# Mutating a nanobody against a Pedobacter DUF2442 protein

The surface this nanobody covers on its target, a DUF2442 domain-containing protein from Pedobacter, consists mostly of strands and loops, with hydrophobic side chains among many charged ones. All structures and binding effects here are computed, not measured.

Target sequence: MGKIEEPWEPFDIQVLIEGKWERLLVIPDREEPKYELFDQQTSVGLVWPEKTAQGKVWCAEGLIAKALVDQAGEQIDQYYLNKPE

Starting nanobody: QVQLQESGGGLVQAGGSLRLSCAASGTTSFIYRMGWYRQAPGKEREFVATIYMSGSPRYADSVKGRFTISRDNAKNTVYLQMNSLKPEDTAVYYCAVDAIDLGPRRRPTDYWGQGTQVTVSS

Backbone model:
Amino acid sequence: MGKIEEPWEPFDIQVLIEGKWERLLVIPDREEPKYELFDQQTSVGLVWPEKTAQGKVWCAEGLIAKALVDQAGEQIDQYYLNKPE
Amino acid sequence: QVQLQESGGGLVQAGGSLRLSCAASGTTSFIYRMGWYRQAPGKEREFVATIYMSGSPRYADSVKGRFTISRDNAKNTVYLQMNSLKPEDTAVYYCAVDAIDLGPRRRPTDYWGQGTQVTVSS
């Protein structure tokens, strides 16, 4: 199954918060497509994709604004699209 | 290295309660996820509950509504409150944590305790 075969390595994303670019650490879950976001060592929230009739959407839990959720989801998707083979 | 010490197991009558604790020590690694697994005799180890650093919990369907996971980030300690216990909850319960070395090679590593026995009599 795919959830154990891929490396679950942490990575960085860049997000725009109040006009300033911030670097967040993303730590993938080992079993589900869920990602915890950290500003340094402080958890910002948990985000994950879900499929809907209108396509993929990004959901969140924690104290994280919807605009940040959408940015983080896009950056996570871009990370995996750009990941070297 | 991370060292894990579980406590709180024992023998309890069905319908009773137990609280498990697991303290993590001995590292400068970043412990970001903590959880509990269990293994009954003759069965494979199974997921019970996990908790993210944010405090968000996740539970196996078989324990939802009966078990509550929590953590104290200042103490690097995770707890499992087990209520309405059933004989099928009998197992060795293992604490597990996921940690990351925040150096140049941010390598994820999991650590496991030695387990604590929970026995639920009918």

Numbering is sequential along each chain, without an antibody scheme. Each trial mutates the incumbent, the best binder so far, and is compared with it.

## p.Ser54Ala

Can p.Ser54Ala be regarded as beneficial for engaging the target?

Prediction: No, it is inconsequential. The binder's Ser54, in CDR2, hydrogen-bonds to target Glu36 through its backbone. Alanine keeps that bond, suggesting that the hydroxyl is dispensable. The starting design remains the incumbent.

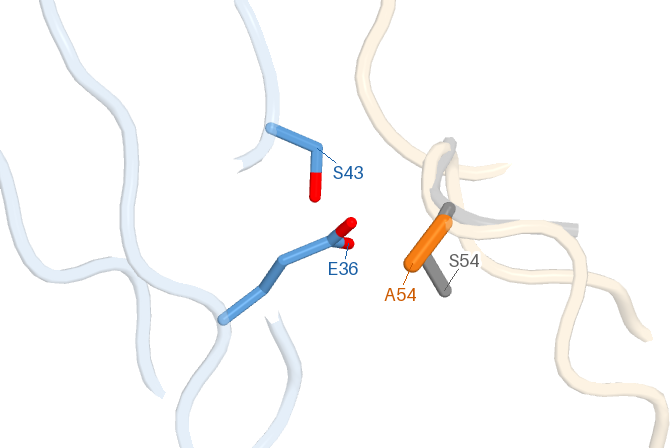
p.Ser54Ala near target Glu36 and Ser43, with the old side chain gray, the new one orange and target residues blue. Here and below, any dashes link polar atoms that lie close in one sampled model; the text goes by what most predictions agree on, which may be fewer bonds.

## p.Tyr52Leu

Good or bad for binding: p.Tyr52Leu?

Prediction: Bad. Tyr52 in CDR2 hydrogen-bonds to target Asp29 and rests against it and Leu46. With leucine, no reliable bound structure emerges. Losing both ring and hydroxyl is a plausible cause, and tyrosine stays.

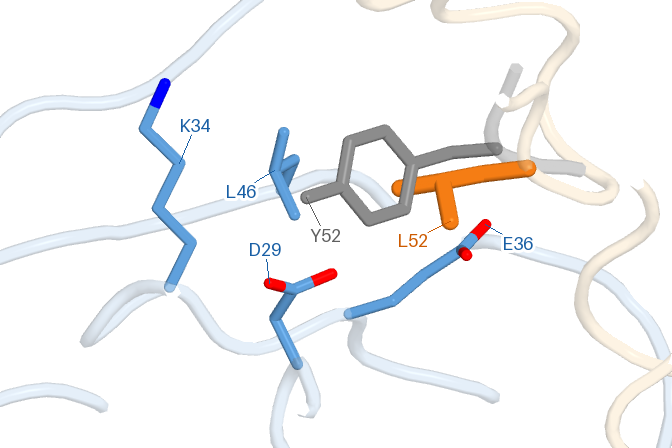
p.Tyr52Leu with target Asp29, Lys34, Glu36 and Leu46.

## p.Ser54Leu

Should you prioritize p.Ser54Leu when choosing which binders to make?

Prediction: Yes, prioritize it; binding rises. Leucine preserves the backbone bond to target Glu36 and adds packing against Ser43, Gly45, Glu61 and Gly62. Glycines leave room for a neighbor, and leucine probably fills space that serine and alanine cannot reach. This variant becomes the incumbent.

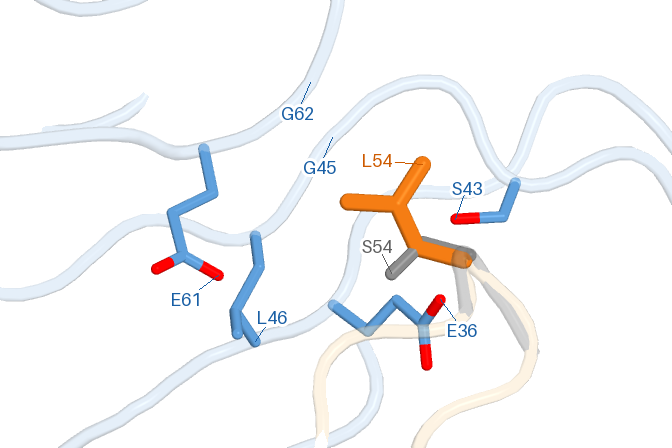
p.Ser54Leu with target Glu36, Ser43, Gly45, Leu46, Glu61 and Gly62.

## p.Arg33Tyr

Does p.Arg33Tyr benefit target engagement?

Prediction: No, it is detrimental. Arg33 in CDR1 forms a salt bridge with target Asp29, although it also lies near the positive Arg30. Tyrosine instead hydrogen-bonds to the target's Ile27 backbone and touches Ile27, Pro28 and Asp29, while binder Leu54 loses contact with target Gly62. The new contacts apparently cannot repay these losses, so arginine stays.

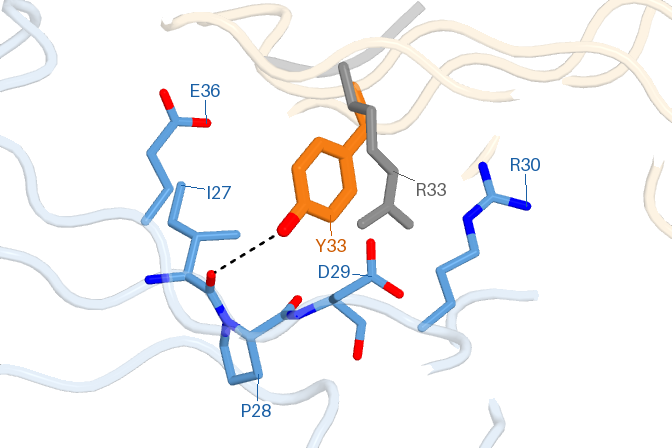
p.Arg33Tyr with target Ile27, Pro28, Asp29 and Arg30.

## p.Tyr32Arg

Good or bad for binding: p.Tyr32Arg?

Prediction: Bad, by a wide margin. Tyr32 in CDR1 lies against target Ile27, whereas the arginine variant cannot be docked with confidence. A charge is probably unwelcome on this hydrophobic surface. The incumbent stands.

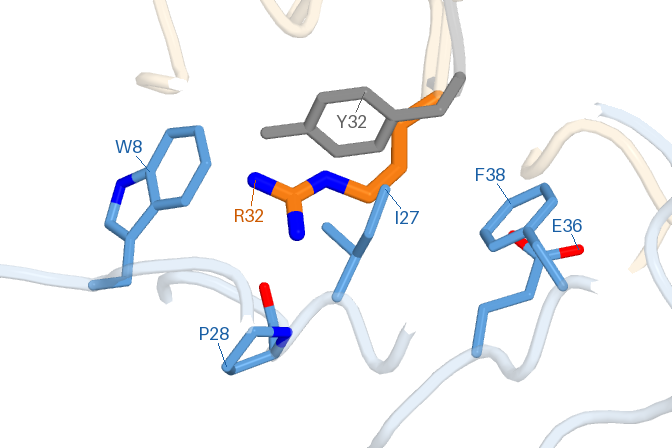
p.Tyr32Arg laid onto the earlier design's pose, with target Trp8, Ile27 and Phe38.

## p.Tyr32Phe

Should you prioritize p.Tyr32Phe?

Prediction: No particular reason; binding is essentially unchanged. Phenylalanine keeps target Ile27 and also meets Trp8 and Phe38. Elsewhere, binder Arg33 loses its salt bridge to target Asp29, and binder Asp110 leaves target Arg30. Gains and losses may cancel, and the ring seems to matter more than the hydroxyl. Tyrosine is retained.

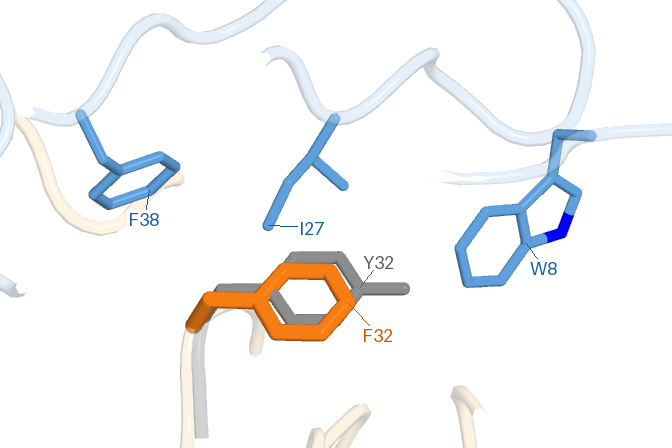
p.Tyr32Phe with target Trp8, Ile27 and Phe38.

## p.Phe30Trp

Can p.Phe30Trp be considered beneficial for engagement?

Prediction: No, it makes little difference. Phe30 in CDR1 sits against target Phe38 and Gln41. The larger tryptophan also reaches Leu25 and Ile27, but binder Ile100 loses contact with target Pro10. The site appears to accept extra bulk without rewarding it, so Phe30 stays.

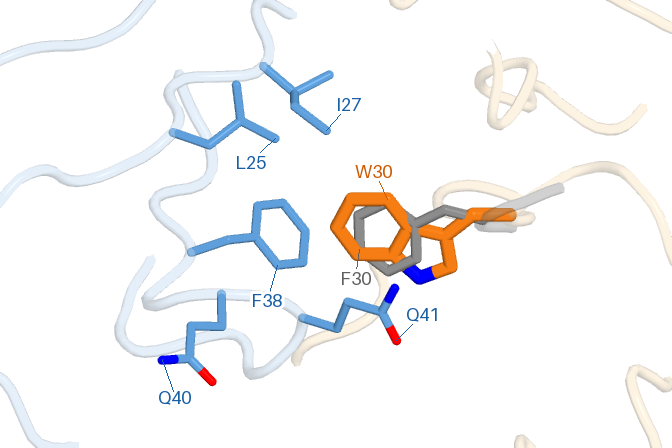
p.Phe30Trp with target Leu25, Ile27, Phe38 and Gln41.

## p.Leu102Tyr

Good or bad for binding: p.Leu102Tyr?

Prediction: Neither. In the incumbent, Leu102 of CDR3 only grazes target Gln41, and tyrosine finds no lasting contact. There seems to be little to lose at this edge. The mutation is not kept.

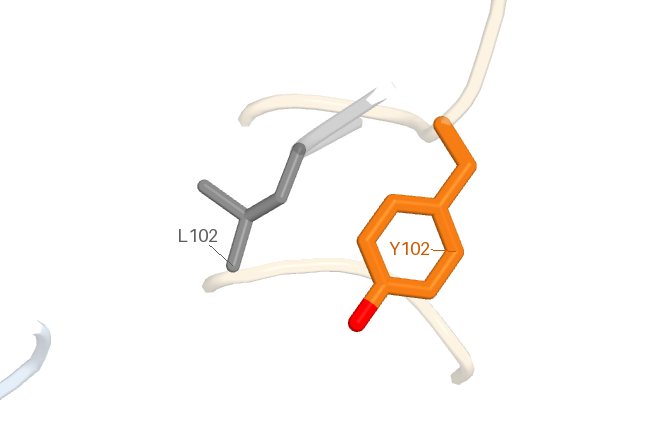
p.Leu102Tyr, with the old binder laid onto the new pose and no target residue close enough to draw.

## p.Arg58Ala

Does p.Arg58Ala deserve priority?

Prediction: No, deprioritize it; binding falls. Arg58 in CDR2 forms salt bridges with target Glu31 and Glu32, while alanine makes no stable contact. Binder Met53 also loses target Ser43, and binder Arg33 no longer lies near target Arg30. Leaving the acidic loop without its positive partner is the likely cost. Arg58 stays.

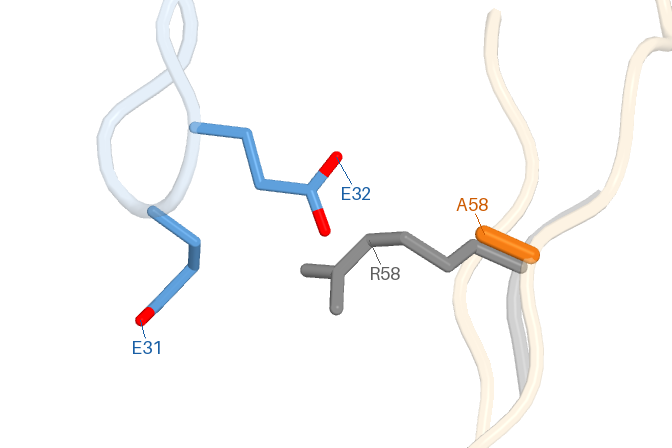
p.Arg58Ala with target Glu31 and Glu32.

## p.Phe30Ile

Is p.Phe30Ile beneficial for engaging the target?

Prediction: No, it is detrimental. Isoleucine still touches target Phe38 and Gln41, but other contacts shift. Binder Tyr32 gains target Phe38, and binder Arg33 gains a salt bridge to target Glu31. In CDR2, Met53 loses its backbone bond to target Glu36, and Leu54 loses target Ser43. A flat ring may seat the binder better than a branched chain. The incumbent is unchanged.

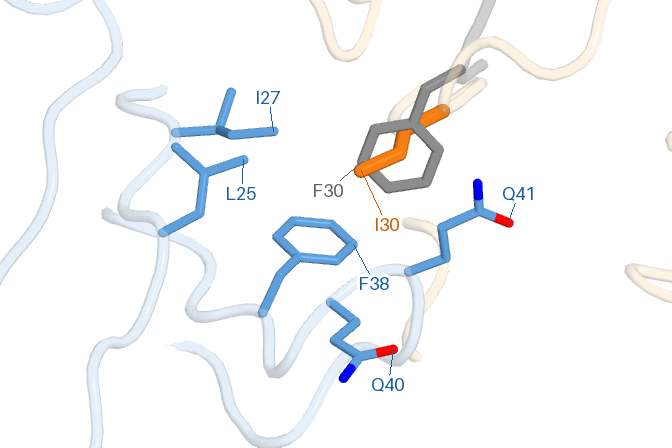
p.Phe30Ile with target Leu25, Ile27, Phe38 and Gln41.

## p.Leu54Lys

Good or bad for binding: p.Leu54Lys?

Prediction: Bad. Lysine keeps the backbone bond to target Glu36, still touches Ser43 and hydrogen-bonds to its backbone, but gives up Gly45, Glu61 and Gly62. Binder Ser56 gains a backbone bond to target Glu61, while binder Met53 loses target Ser43. Nonpolar filling appears more valuable here than added polar bonds, so leucine stays.

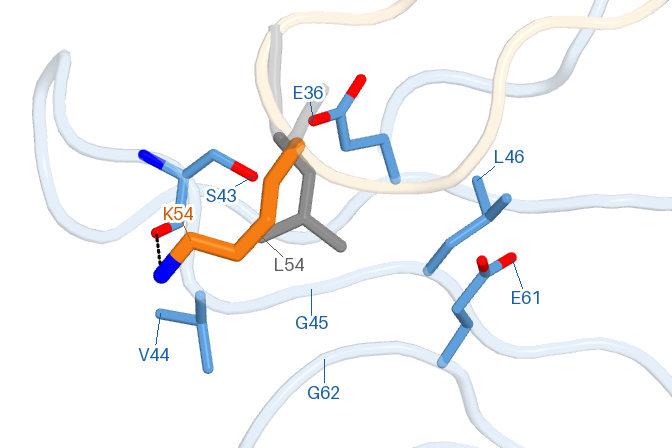
p.Leu54Lys with target Glu36, Ser43, Gly45, Glu61 and Gly62.

## p.Tyr52Asn

Should you put p.Tyr52Asn high on your list?

Prediction: No, deprioritize it; binding falls sharply. In the incumbent, Tyr52 hydrogen-bonds to target Asp29 and packs against Asp29, Glu36 and Leu46. Asparagine yields no trustworthy complex. Since leucine also fares worse, the site probably needs tyrosine's combination of reach, flat surface and polar tip. Tyr52 remains.

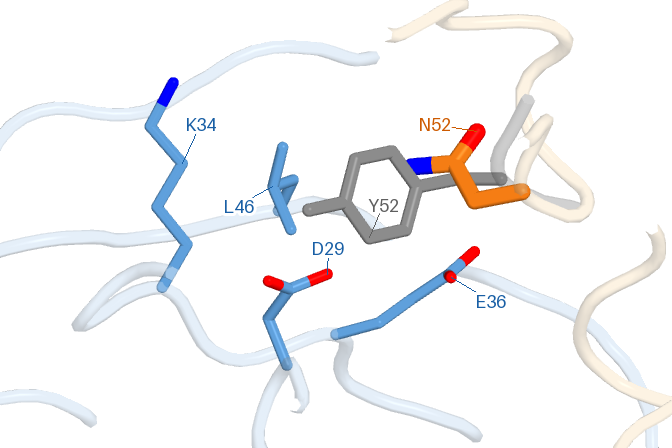
p.Tyr52Asn with target Asp29, Lys34, Glu36 and Leu46.

## p.Thr109Asn

Can p.Thr109Asn be regarded as helpful for engagement?

Prediction: No, it is inconsequential. Thr109 in CDR3 just brushes target Arg30, and asparagine is similarly marginal against Trp8 and Arg30. Neither seems close enough to contribute much, and threonine stays.

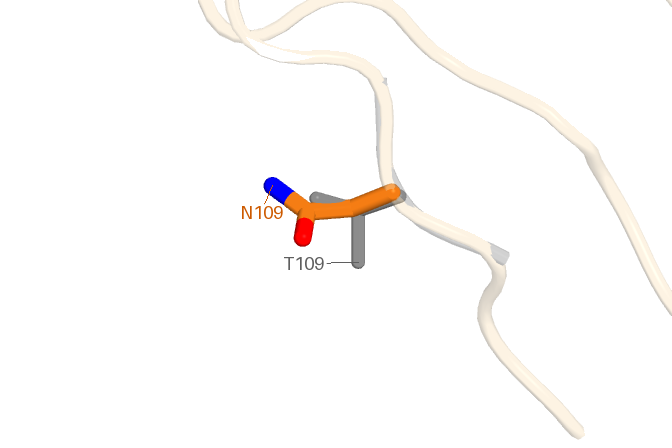
p.Thr109Asn, with no target residue close enough to draw.

## p.Phe30Tyr

Good or bad for binding: p.Phe30Tyr?

Prediction: Very bad. Phenylalanine's fit against target Phe38 and Gln41 gives way to an uncertain binding arrangement, so no new contacts explain the result. Tryptophan is tolerated, which argues against size alone; the added hydroxyl may be buried without a partner. Phe30 is retained.

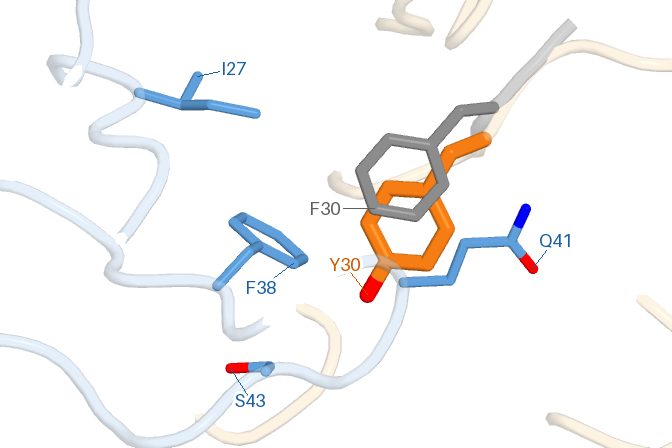
p.Phe30Tyr with target Ile27, Phe38, Gln41 and Ser43.

## p.Leu102Met

Should you prioritize p.Leu102Met?

Prediction: No particular reason; binding stays about the same. Methionine, like leucine, only skims target Gln41. Together with the tyrosine trial, this suggests that binder position 102 is peripheral. The incumbent stands.

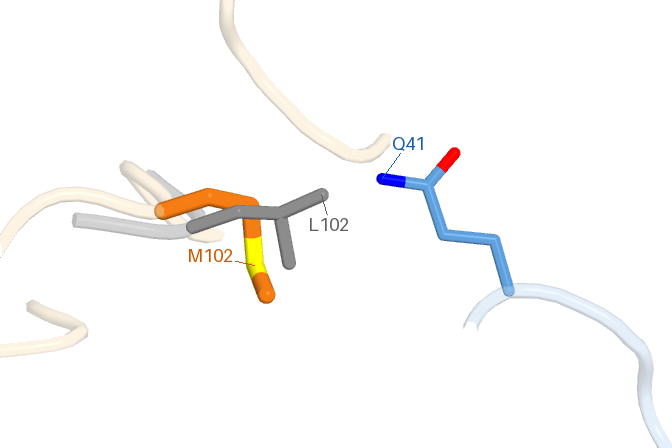
p.Leu102Met with target Gln41.

## p.Met53Ala

Can p.Met53Ala be regarded as beneficial for engagement?

Prediction: Yes, it is beneficial. Met53 in CDR2 bonds to target Glu36 through its backbone and touches Phe38 and Ser43. Alanine keeps Glu36 and Phe38 but drops Ser43. The contacts alone do not explain the gain; perhaps the long, flexible methionine is crowded or costly to hold still. Ala53 joins Leu54 in the new incumbent.

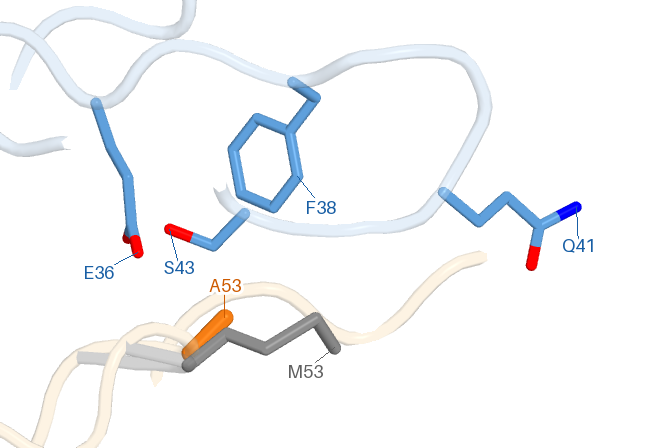
p.Met53Ala with target Glu36, Phe38, Gln41 and Ser43.

## p.Asp98Glu

Good or bad for binding: p.Asp98Glu?

Prediction: Good. Asp98 in CDR3 forms a salt bridge with target Arg30. Glutamate keeps the bridge and also packs against that arginine, probably because its extra methylene provides reach and surface without changing the charge. The mutation is carried forward.

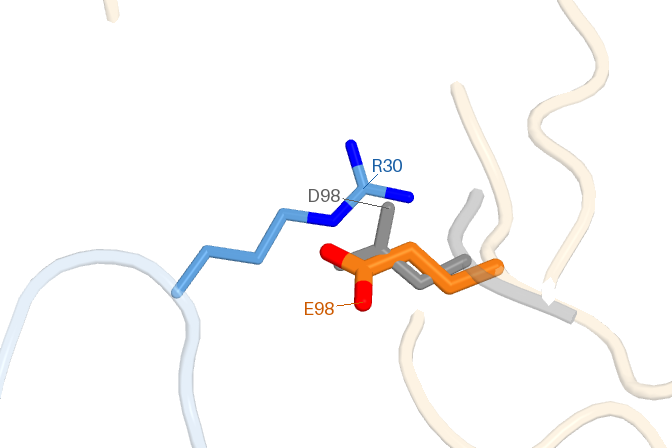
p.Asp98Glu with target Arg30.

## The resulting design

The best design overall combines p.Ser54Leu, p.Met53Ala and p.Asp98Glu. It is predicted to bind far better than the starting nanobody, with a confidently modelled interface.

Final nanobody: QVQLQESGGGLVQAGGSLRLSCAASGTTSFIYRMGWYRQAPGKEREFVATIYALGSPRYADSVKGRFTISRDNAKNTVYLQMNSLKPEDTAVYYCAVEAIDLGPRRRPTDYWGQGTQVTVSS

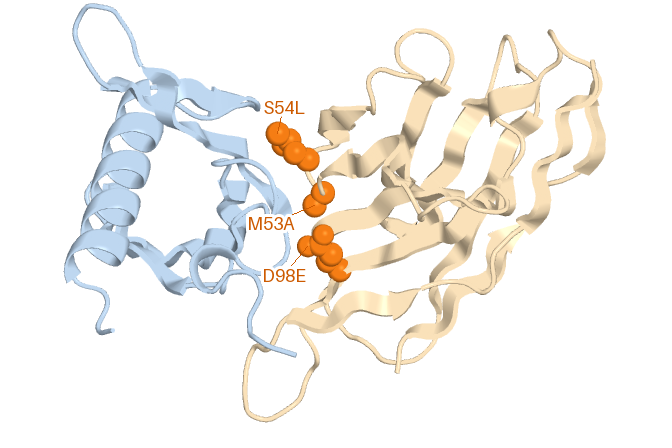
The whole final complex, with the target pale blue, the binder pale orange and side chains that differ from the start as orange spheres.

## What this target wants

On the hydrophobic surface around target Ile27 and Phe38, the predictions favor aromatic rings: phenylalanine or tryptophan at binder position 30, and tyrosine or phenylalanine at 32. They disfavor isoleucine and especially tyrosine at 30, and arginine at 32.

In CDR2 they favor Tyr52 over leucine or asparagine, a small alanine at 53, and leucine at 54 to cover target Ser43, Gly45, Glu61 and Gly62, where lysine does worse. The backbones of binder residues 53 and 54 hydrogen-bond to target Glu36.

They also favor matched charges: binder Arg33 with target Asp29, binder Arg58 with target Glu31 and Glu32, and binder Glu98 with target Arg30. Both neutral replacements tried for those binder arginines weaken predicted binding.

Binder positions 102 and 109 appear indifferent to the mutations tried. Binder Ser56, Ile100, Arg106, Pro108 and Asp110 also contact the target in the final model, but their importance is untested.